The target is the proteolytic subunit of the ATP-dependent Clp protease from Atlantibacter.

Target sequence: MRKIAVSLITLLGLCSFGSYGQLIEMKTQRLTPLDVSTIKVVYSAPVTNSSIADLMKALDGITMNYPNTKQVSLYINSPGGDMDAGYAGYSAIKNFSLPVETVNLSQVASAATLLYCAAQNRRSMPDAFFLLHPAALPMNNVSGELKPNDIKTLSQSLSIGNNLFASIYKQCTKYDAAALDTILSSEANRKLLYFNEAQTQGLITQTATDMKPVDVAYYIN

The site centres on a target strand running from Gln22 to Lys27. It also takes in the preceding helix around Phe17, the following loop, and nearby strands bearing Lys40, Tyr219 and Asn221.

The starting minibinder has 65 residues: MYPIRFQGENKVYEYEDYDEVRDAYLELRRRYLSGDDFDEDDYRLMLALKYALQEPDLQQVIIIN

A model of the two together, with the target as the first chain:
């Protein structure tokens, strides 16, 4: 018979930790920095300014500390989040000094798709999924009235977000402009893609599904 | 054999082997789930210990933030 005490412990264990992101570097003692060849970055966080800053710190650290790195793999598990932070992450990955491979660990959704699409070499775990859907705005701290200019400003923000998705998905998938307009016009037309459909649509570009051993790992939460 | 070293901002933790890492992780996890005397530095260490257990070849751990 299960005990009610387990439920009470679970409730007490749901403290409000996790408002701060975390960046951890792990490395072998067997190699000097000049001998480091393979590096992974595990991005398991919502897309926020903080978690993207940690991603950029990890990438900068690779450049500064491991000059002979041959391979960088970015593993992503993220529901998305802030579109501006997502684009900053896209730019950081796209302009990194080495080709970055991106790998869907479990979920690559919304703004996180920008990170994934920044790489030319793209892999996925076999049961992981992608979500392509329209930009949305958080309804934070709406305590007053919406005036005509507020509606115009909100509409412009959504259009900027959707144009960014469309631009990047045009390069990262086989969807044409009409298909992307449909996907980005309504949440009802969102695309939930698993491995086979994501591969058919060109989102996944490589077939290997394993996690590679590495000399250095960064963990972002 | 190298000790497993965790470098935080203001603290250094050393463990002789992965049994000690596991025991430290389980104690911090118990405190996390029960809410006993647990702060953000404890949370950061708990996650680092967890990842160290998943990466036995990566024995140097640096908690950057």
């Amino acid at each position: 018979m299960r005990k009610i005490a387990v439920s009470l412990i679970t409730l007490l264990g749901l403290c409000s930790f996790g408002s701060y992101g975390q960046l951890i570097e792990m490395k072998t003692q067997r190699l000097t920095p000049l001998d480091v060849s393979t590096i992974k970055v595990v991005y398991s966080a919502p897309v926020t300014n903080s978690s993207i800053a940690d991603l950029m710190k990890a990438l900068d650290g690779i450049t500064m500390n491991y000059p002979n790195t041959k391979q960088v793999s970015l593993y992503i598990n993220s529901p998305g989040g802030d579109m501006d932070a997502g684009y900053a992450g896209y730019s950081a990955i796209k302009n990194f000094s080495l080709p970055v491979e991106t790998v869907n660990l479990s979920q690559v959704a919304s703004a996180a798709t920008l990170l994934y699409c920044a790489a030319q070499n793209r892999r996925s775990m076999p049961d992981a999924f992608f979500l392509l859907h329209p930009a949305a705005l958080p309804m934070n701290n709406v305590s007053g009235e919406l005036k005509p200019n507020d509606i115009k400003t909100l509409s412009q923000s959504l259009s900027i977000g959707n144009n960014l998705f469309a631009s990047i998905y045009k390069q990262c998938t086989k969807y044409d402009a009409a298909a992307l307009d449909t996907i980005l016009s309504s949440e009802a037309n969102r695309k939930l893609l698993y491995f086979n459909e994501a591969q058919t649509q060109g989102l996944i570009t490589q077939t290997a599904t394993d996690m590679k051993p590495v000399d250095v790992a960064y963990y972002i939460n | 054999m190298y000790p497993i070293r965790f470098q935080g901002e203001n603290k250094v933790y050393e463990y002789e082997d992965y049994d000690e890492v596991r025991d430290a992780y389980l104690e911090l996890r118990r405190r996390y789930l029960s809410g006993d005397d647990f702060d953000e530095d404890d949370y950061r260490l708990m996650l680092a210990l967890k990842y160290a257990l998943q990466e036995p070849d990566l024995q140097q751990v640096i908690i950057i933030n």

The binder's third strand pairs with the target strand through backbone hydrogen bonds, while its second helix and the loop after it supply side-chain contacts. Each round compares a variant with the parent, the best design up to that point. All structures and outcomes here come from computation, not experiment.

## Round 1: N65F

N65F ranks lower than the parent. The binder's last residue keeps its backbone pairing with target Leu23, but the ring trades hydrogen bonds to target Asp54 and the Leu23 backbone for packing on Leu23. That packing apparently does not repay the lost polar contacts.

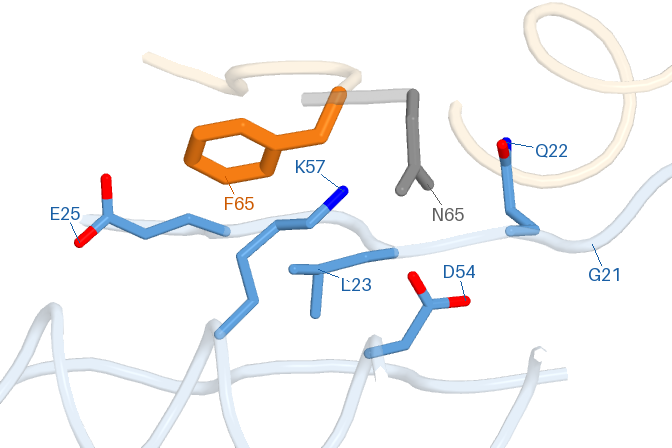
N65F near target Leu23 and Asp54, with the old side chain in gray, the new one in orange and target residues in blue. The close-ups each come from a single predicted structure, whose polar contacts are dashed; the text counts only contacts that most of the models share.

## Round 2: Y2T/I64V

Y2T/I64V is predicted to weaken binding. Binder Thr2 only grazes target Gln29, where the tyrosine rested, while Val64 retains the contacts with target Leu23. Contacts with target Phe17, Tyr20 and Gln22 also disappear. Either smaller side chain could be responsible.

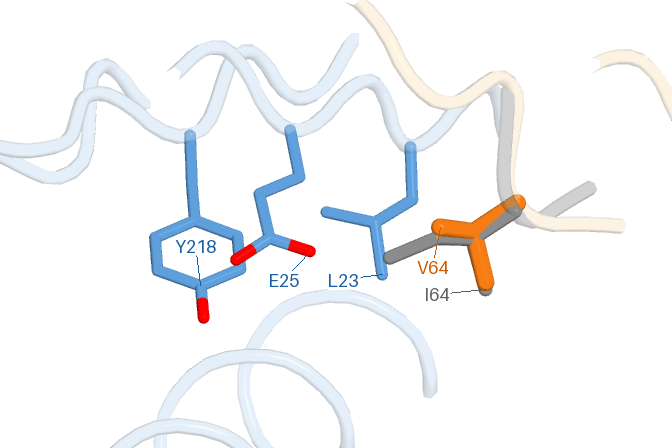
I64V beside target Leu23, Glu25 and Tyr218.

## Round 3: L33I

L33I is predicted to be neutral, so the parent stays. Leu33, in the binder's first helix, has no lasting target contact, and isoleucine merely brushes target Leu14. Exchanging similar side chains at this margin probably changes little.

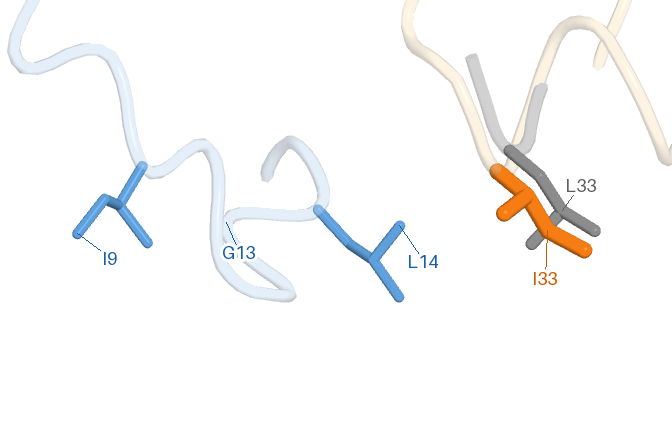
L33I near target Ile9, Gly13 and Leu14.

## Round 4: I64H

I64H is predicted to strengthen binding greatly, and the variant becomes the parent. Just past the binder's third strand, histidine preserves isoleucine's backbone pairing and packing with target Leu23 and adds a hydrogen bond to target Glu25.

An imidazole ring can both pack and donate a hydrogen bond, whereas isoleucine and valine side chains can only pack. This plausibly explains the gain, although other contacts shift too, including a new hydrogen bond from binder Gln60 to target Lys27.

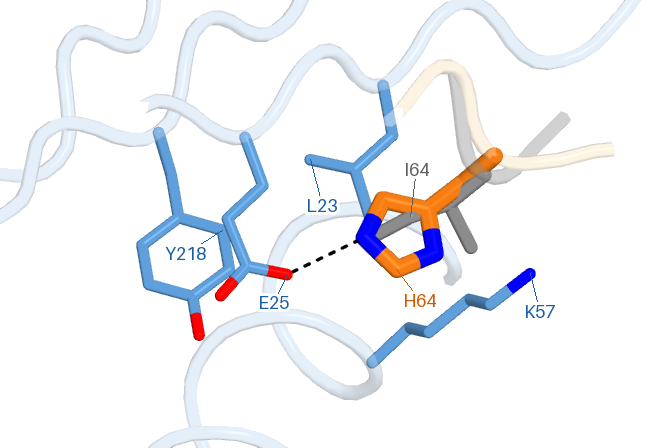
I64H among target Leu23, Glu25, Lys57 and Tyr218.

## Round 5: Q59N/Q60E

Q59N/Q60E ranks level with the parent and is not kept. Both binder strand positions still pair with the backbone of target Lys27. Asn59 adds hydrogen bonds to target Gln29, and Glu60 turns a hydrogen bond with Lys27 into a salt bridge. The cost of taking polar groups out of water may cancel these gains.

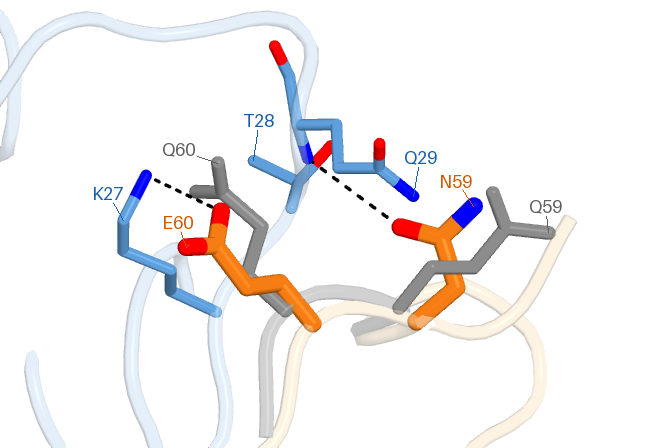
Q59N/Q60E alongside target Lys27, Thr28 and Gln29.

## Round 6: Y43N/E55W

Y43N/E55W is predicted to destabilize the complex severely. In the binder's second helix, Asn43 loses the tyrosine's contact with target Gln22. In the following loop, Glu55 lay against target Met26 and Tyr219, hydrogen-bonded to Tyr219 and formed a salt bridge with target Lys40. Tryptophan keeps a hydrogen bond and reaches target Val214 and Ala217, but cannot pair charges. The lost bridge, the lost tyrosine or both may outweigh the extra packing.

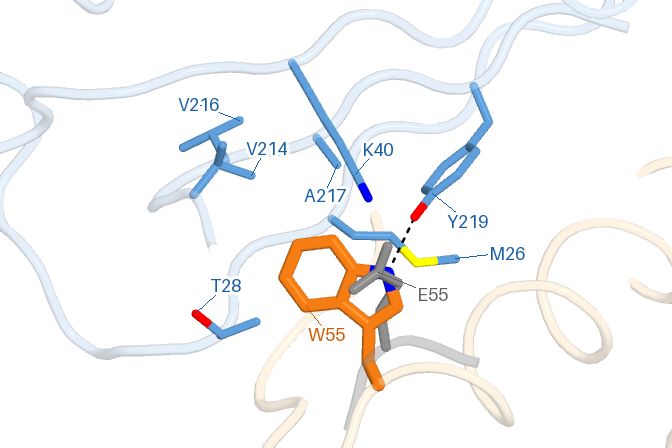
E55W amid target Met26, Lys40, Val214, Ala217 and Tyr219.

## Round 7: P3I/I62K

P3I/I62K comes out ahead in the prediction, and both replacements are carried forward. Position 3, in the binder's first strand, has no stable target contact before or after. Binder Lys62 keeps the backbone pairing with target Glu25 but loses isoleucine's packing there. Elsewhere, binder Leu58 gains contact with target Asp215 and Ala217. The contacts of the replaced residues do not explain the improvement.

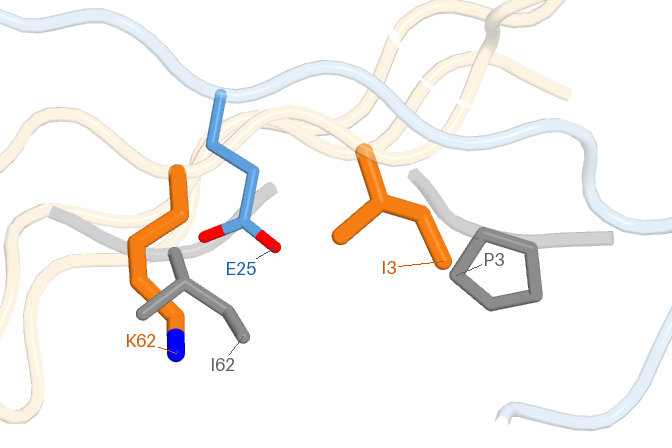
P3I/I62K shown with target Glu25.

## Round 8: A48L/L58R

A48L/L58R ranks far lower, and the variant cannot be placed reliably on the target. In the parent, helix residue Ala48 sits against target Ile24, and loop residue Leu58 nestles among target Met26, Val214, Ala217 and their neighbours. Leucine may crowd the first spot, and arginine may bring a charge into the largely nonpolar second.

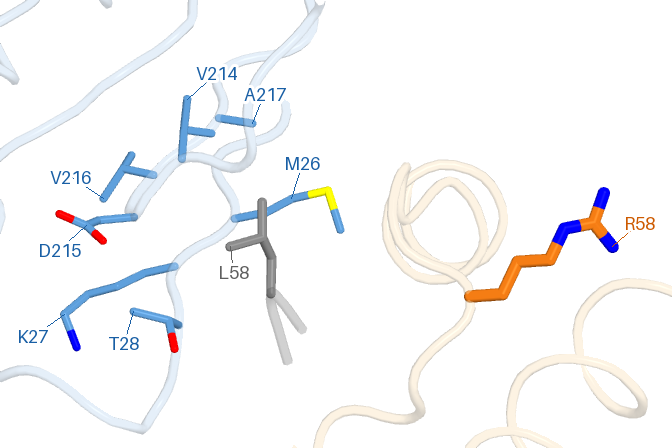
L58R laid onto the parent's pose, near target Met26, Val214 and Ala217.

## Round 9: E40K/A48F

E40K/A48F is predicted to be strongly deleterious, with no trustworthy bound arrangement. Lysine reverses the charge of binder Glu40, which lay against target Phe17 and Tyr20. Phenylalanine puts a ring where a methyl group met target Ile24. A second setback with a larger residue 48 suggests limited room, though neither round changes it alone.

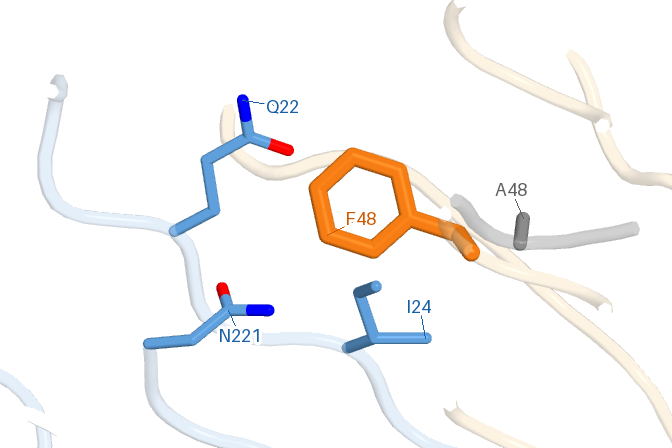
A48F near target Gln22, Ile24 and Asn221.

## Round 10: Y43Q/L47M

Y43Q/L47M falls far behind in the prediction. In the parent's second helix, Tyr43 leans on target Phe17 and Leu47 on target Gln22. The variant's placement is too uncertain to assign new contacts. Flexible side chains may be poor substitutes for the aromatic and branched shapes on this helix face.

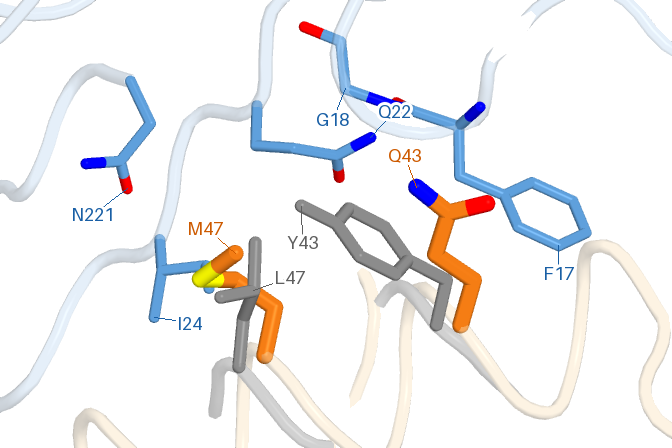
Y43Q/L47M overlaid on the parent's pose, by target Phe17, Gly18 and Gln22.

## Round 11: K62R

K62R leaves predicted binding essentially unchanged and is set aside. Arginine maintains the binder's backbone pairing with target Glu25 and adds a salt bridge to it. As in round 5, a new charge pair along this strand brings no clear benefit, perhaps because water competes for it.

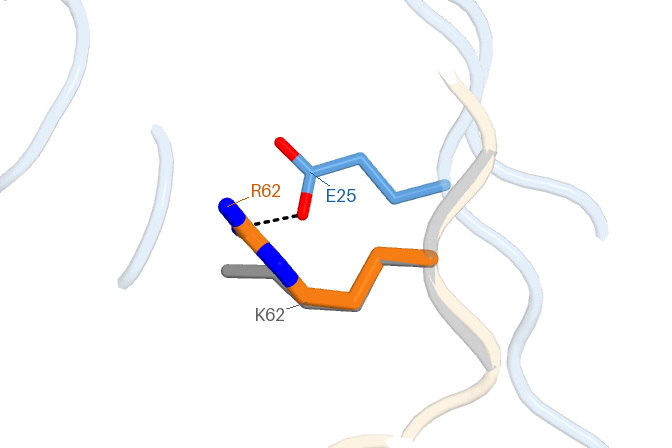
K62R opposite target Glu25.

## Round 12: D39V/V61Y

D39V/V61Y is predicted to weaken binding sharply and yields no dependable complex. The binder's loop residue Asp39 only skimmed target Phe17, whereas Val61 pressed against target Met26 from the middle of the paired strand. A bulky tyrosine could disturb that pairing, but an effect of the loop replacement cannot be excluded.

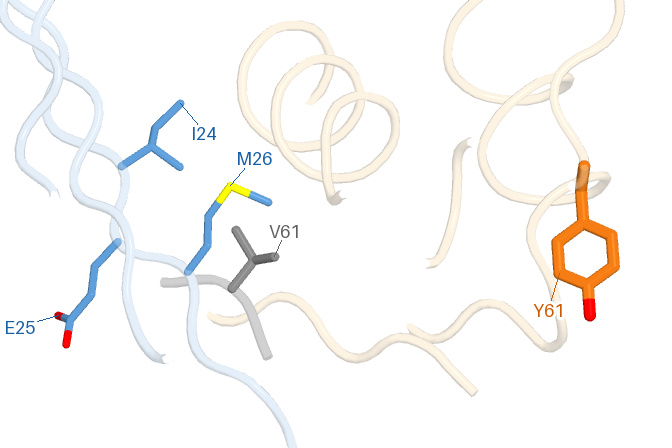
V61Y superimposed on the parent's pose, beside target Ile24, Glu25 and Met26.

## Round 13: E55M/I63W

E55M/I63W ranks much lower, with its binding mode unresolved. Methionine cannot reproduce binder Glu55's salt bridge to target Lys40 and is a poor hydrogen-bond partner for target Tyr219. Tryptophan adds bulk to the binder strand where Ile63 lightly touched target Leu23 and Ile24. Both changes could contribute.

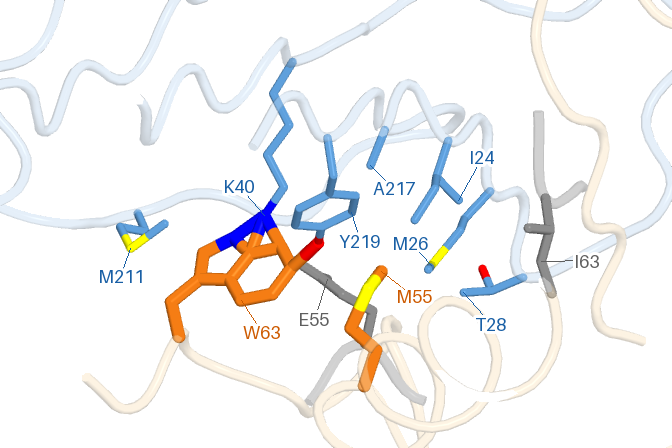
E55M/I63W with target Ile24, Met26, Lys40 and Tyr219.

## Round 14: D57S/Q60E

D57S/Q60E is predicted to be neutral, and the parent is retained. In the binder loop, Ser57 loses the backbone hydrogen bond that aspartate made to target Thr28. Binder Glu60 again forms a salt bridge with target Lys27. The two effects may be small or may offset each other.

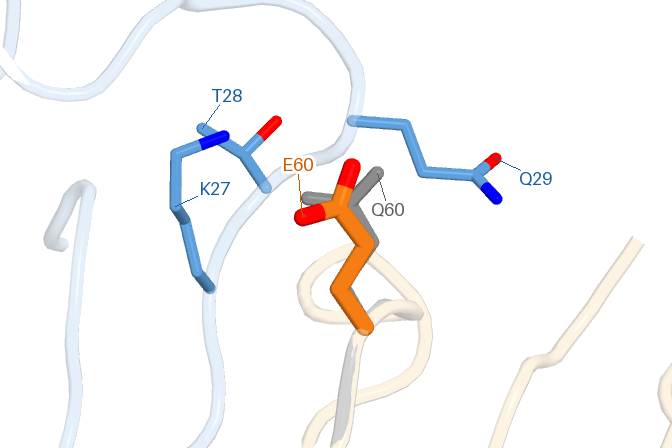
Q60E next to target Lys27, Thr28 and Gln29.

## Round 15: L58F/N65D

L58F/N65D is predicted to destabilize the complex greatly, leaving no credible docked structure. Phenylalanine is nonpolar, but its rigid ring may not fit where binder Leu58 sat among target Met26, Val214 and Ala217. Aspartate also adds a charge at the binder's end, where Asn65 made a backbone hydrogen bond to target Lys57.

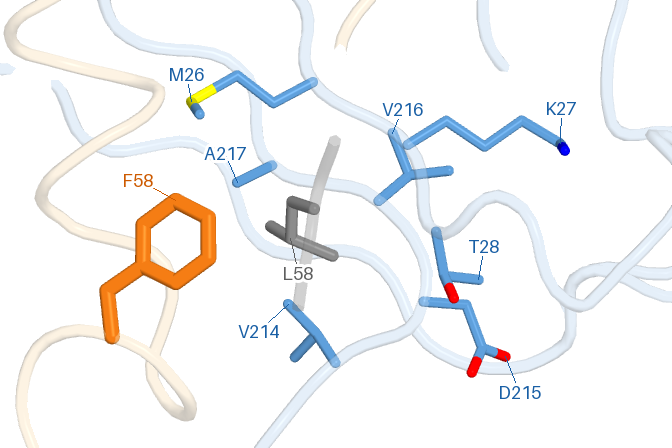
L58F placed on the parent's pose, among target Met26, Val214 and Ala217.

## Round 16: Q60D/K62I

Q60D/K62I is predicted to stabilize the complex and becomes the parent. Both binder residues keep their backbone pairing. Asp60 still rests on target Lys27, but gives up glutamine's additional hydrogen bond to it and the contact with target Gln29. Ile62 restores the starting residue and its packing on target Glu25.

Isoleucine suits strands, yet round 7 ranked higher while removing it, so the gain cannot simply be assigned to its return.

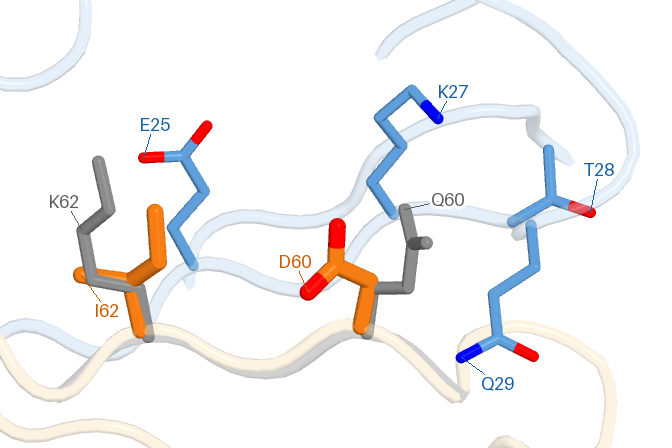
Q60D/K62I across from target Glu25, Lys27 and Gln29.

## Round 17: I3Y/Y51L

I3Y/Y51L comes out about even in the prediction and is not adopted. Binder position 3 stays at the fringe of target Gln29. In the second helix, Leu51 retains tyrosine's packing on target Ile24, Met26 and Tyr219 but loses its contact and hydrogen bond with target Asn221. This suggests that nonpolar packing is the position's main job, though new contacts from binder Tyr32 and Asp60 may compensate.

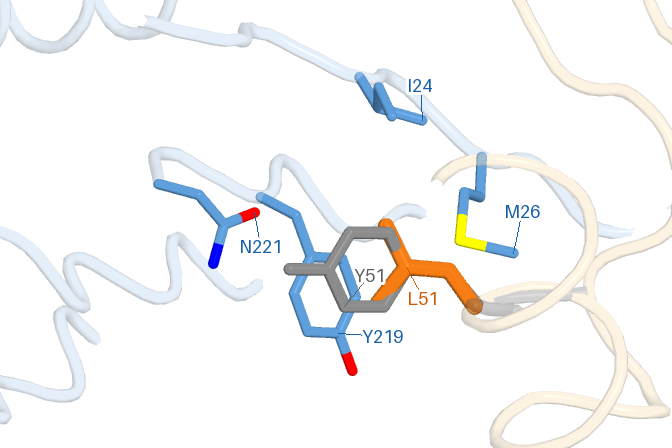
Y51L facing target Ile24, Met26, Tyr219 and Asn221.

## Round 18: E40V/E55I

E40V/E55I is predicted to be highly deleterious. Binder Val40 keeps the contact with target Phe17 and adds Tyr20. Binder Ile55 still lies against target Met26 and Tyr219, but lacks the salt bridge to target Lys40 and the hydrogen bond to Tyr219. Since packing largely survives, these polar losses are the likelier cause, consistent with rounds 6 and 13.

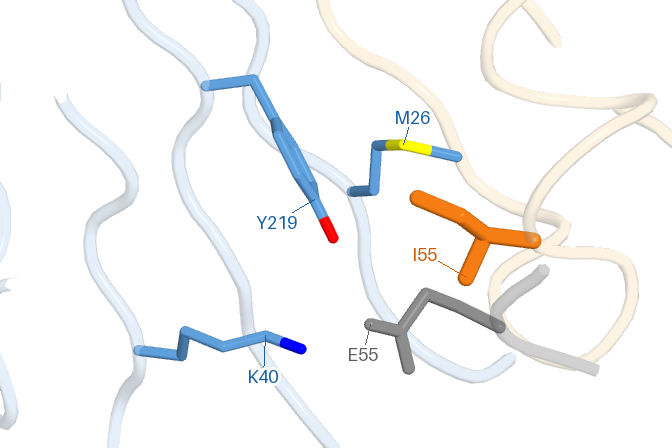
E55I near target Met26, Lys40 and Tyr219.

## What this target wants from a binder

The best design is that of round 16, which ranks far above the start in the prediction. Its net replacements are P3I/Q60D/I64H.

Final sequence: MYIIRFQGENKVYEYEDYDEVRDAYLELRRRYLSGDDFDEDDYRLMLALKYALQEPDLQDVIIHN

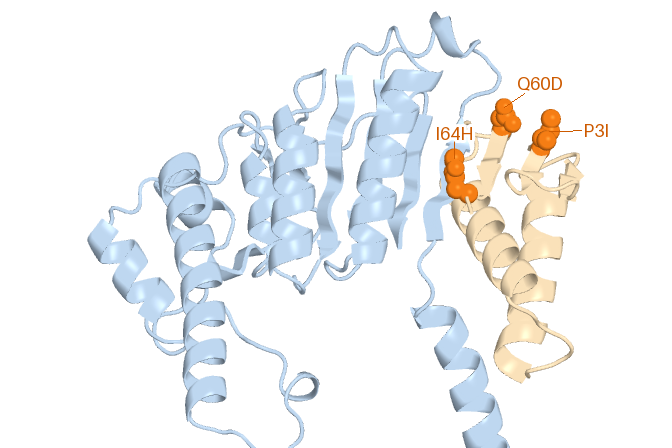
The final complex, with the target pale blue, the binder pale orange and side chains that differ from the start as orange spheres.

The predictions favor a binder whose residues 59 to 64 pair with the target backbone from Leu23 to Lys27. The clearest preference is for histidine at binder position 64, which packs against target Leu23 while hydrogen-bonding to Glu25. Binder Asp60 and Ile62 are favored as a pair, whereas added salt bridges from those positions bring no evident gain.

The remaining preferences are inferred from paired replacements. The binder loop appears to need glutamate at 55 for target Lys40 and Tyr219, and leucine at 58 for the patch around target Met26, Val214 and Ala217. In the second helix, the predictions favor Tyr43 against target Phe17, Leu47 against target Gln22, a small residue at 48 against target Ile24, and a nonpolar surface at 51, from either tyrosine or leucine. They disfavor removing the charge at binder position 55, replacing the ring at 43, and adding bulk at 48, 58, 61 or 63.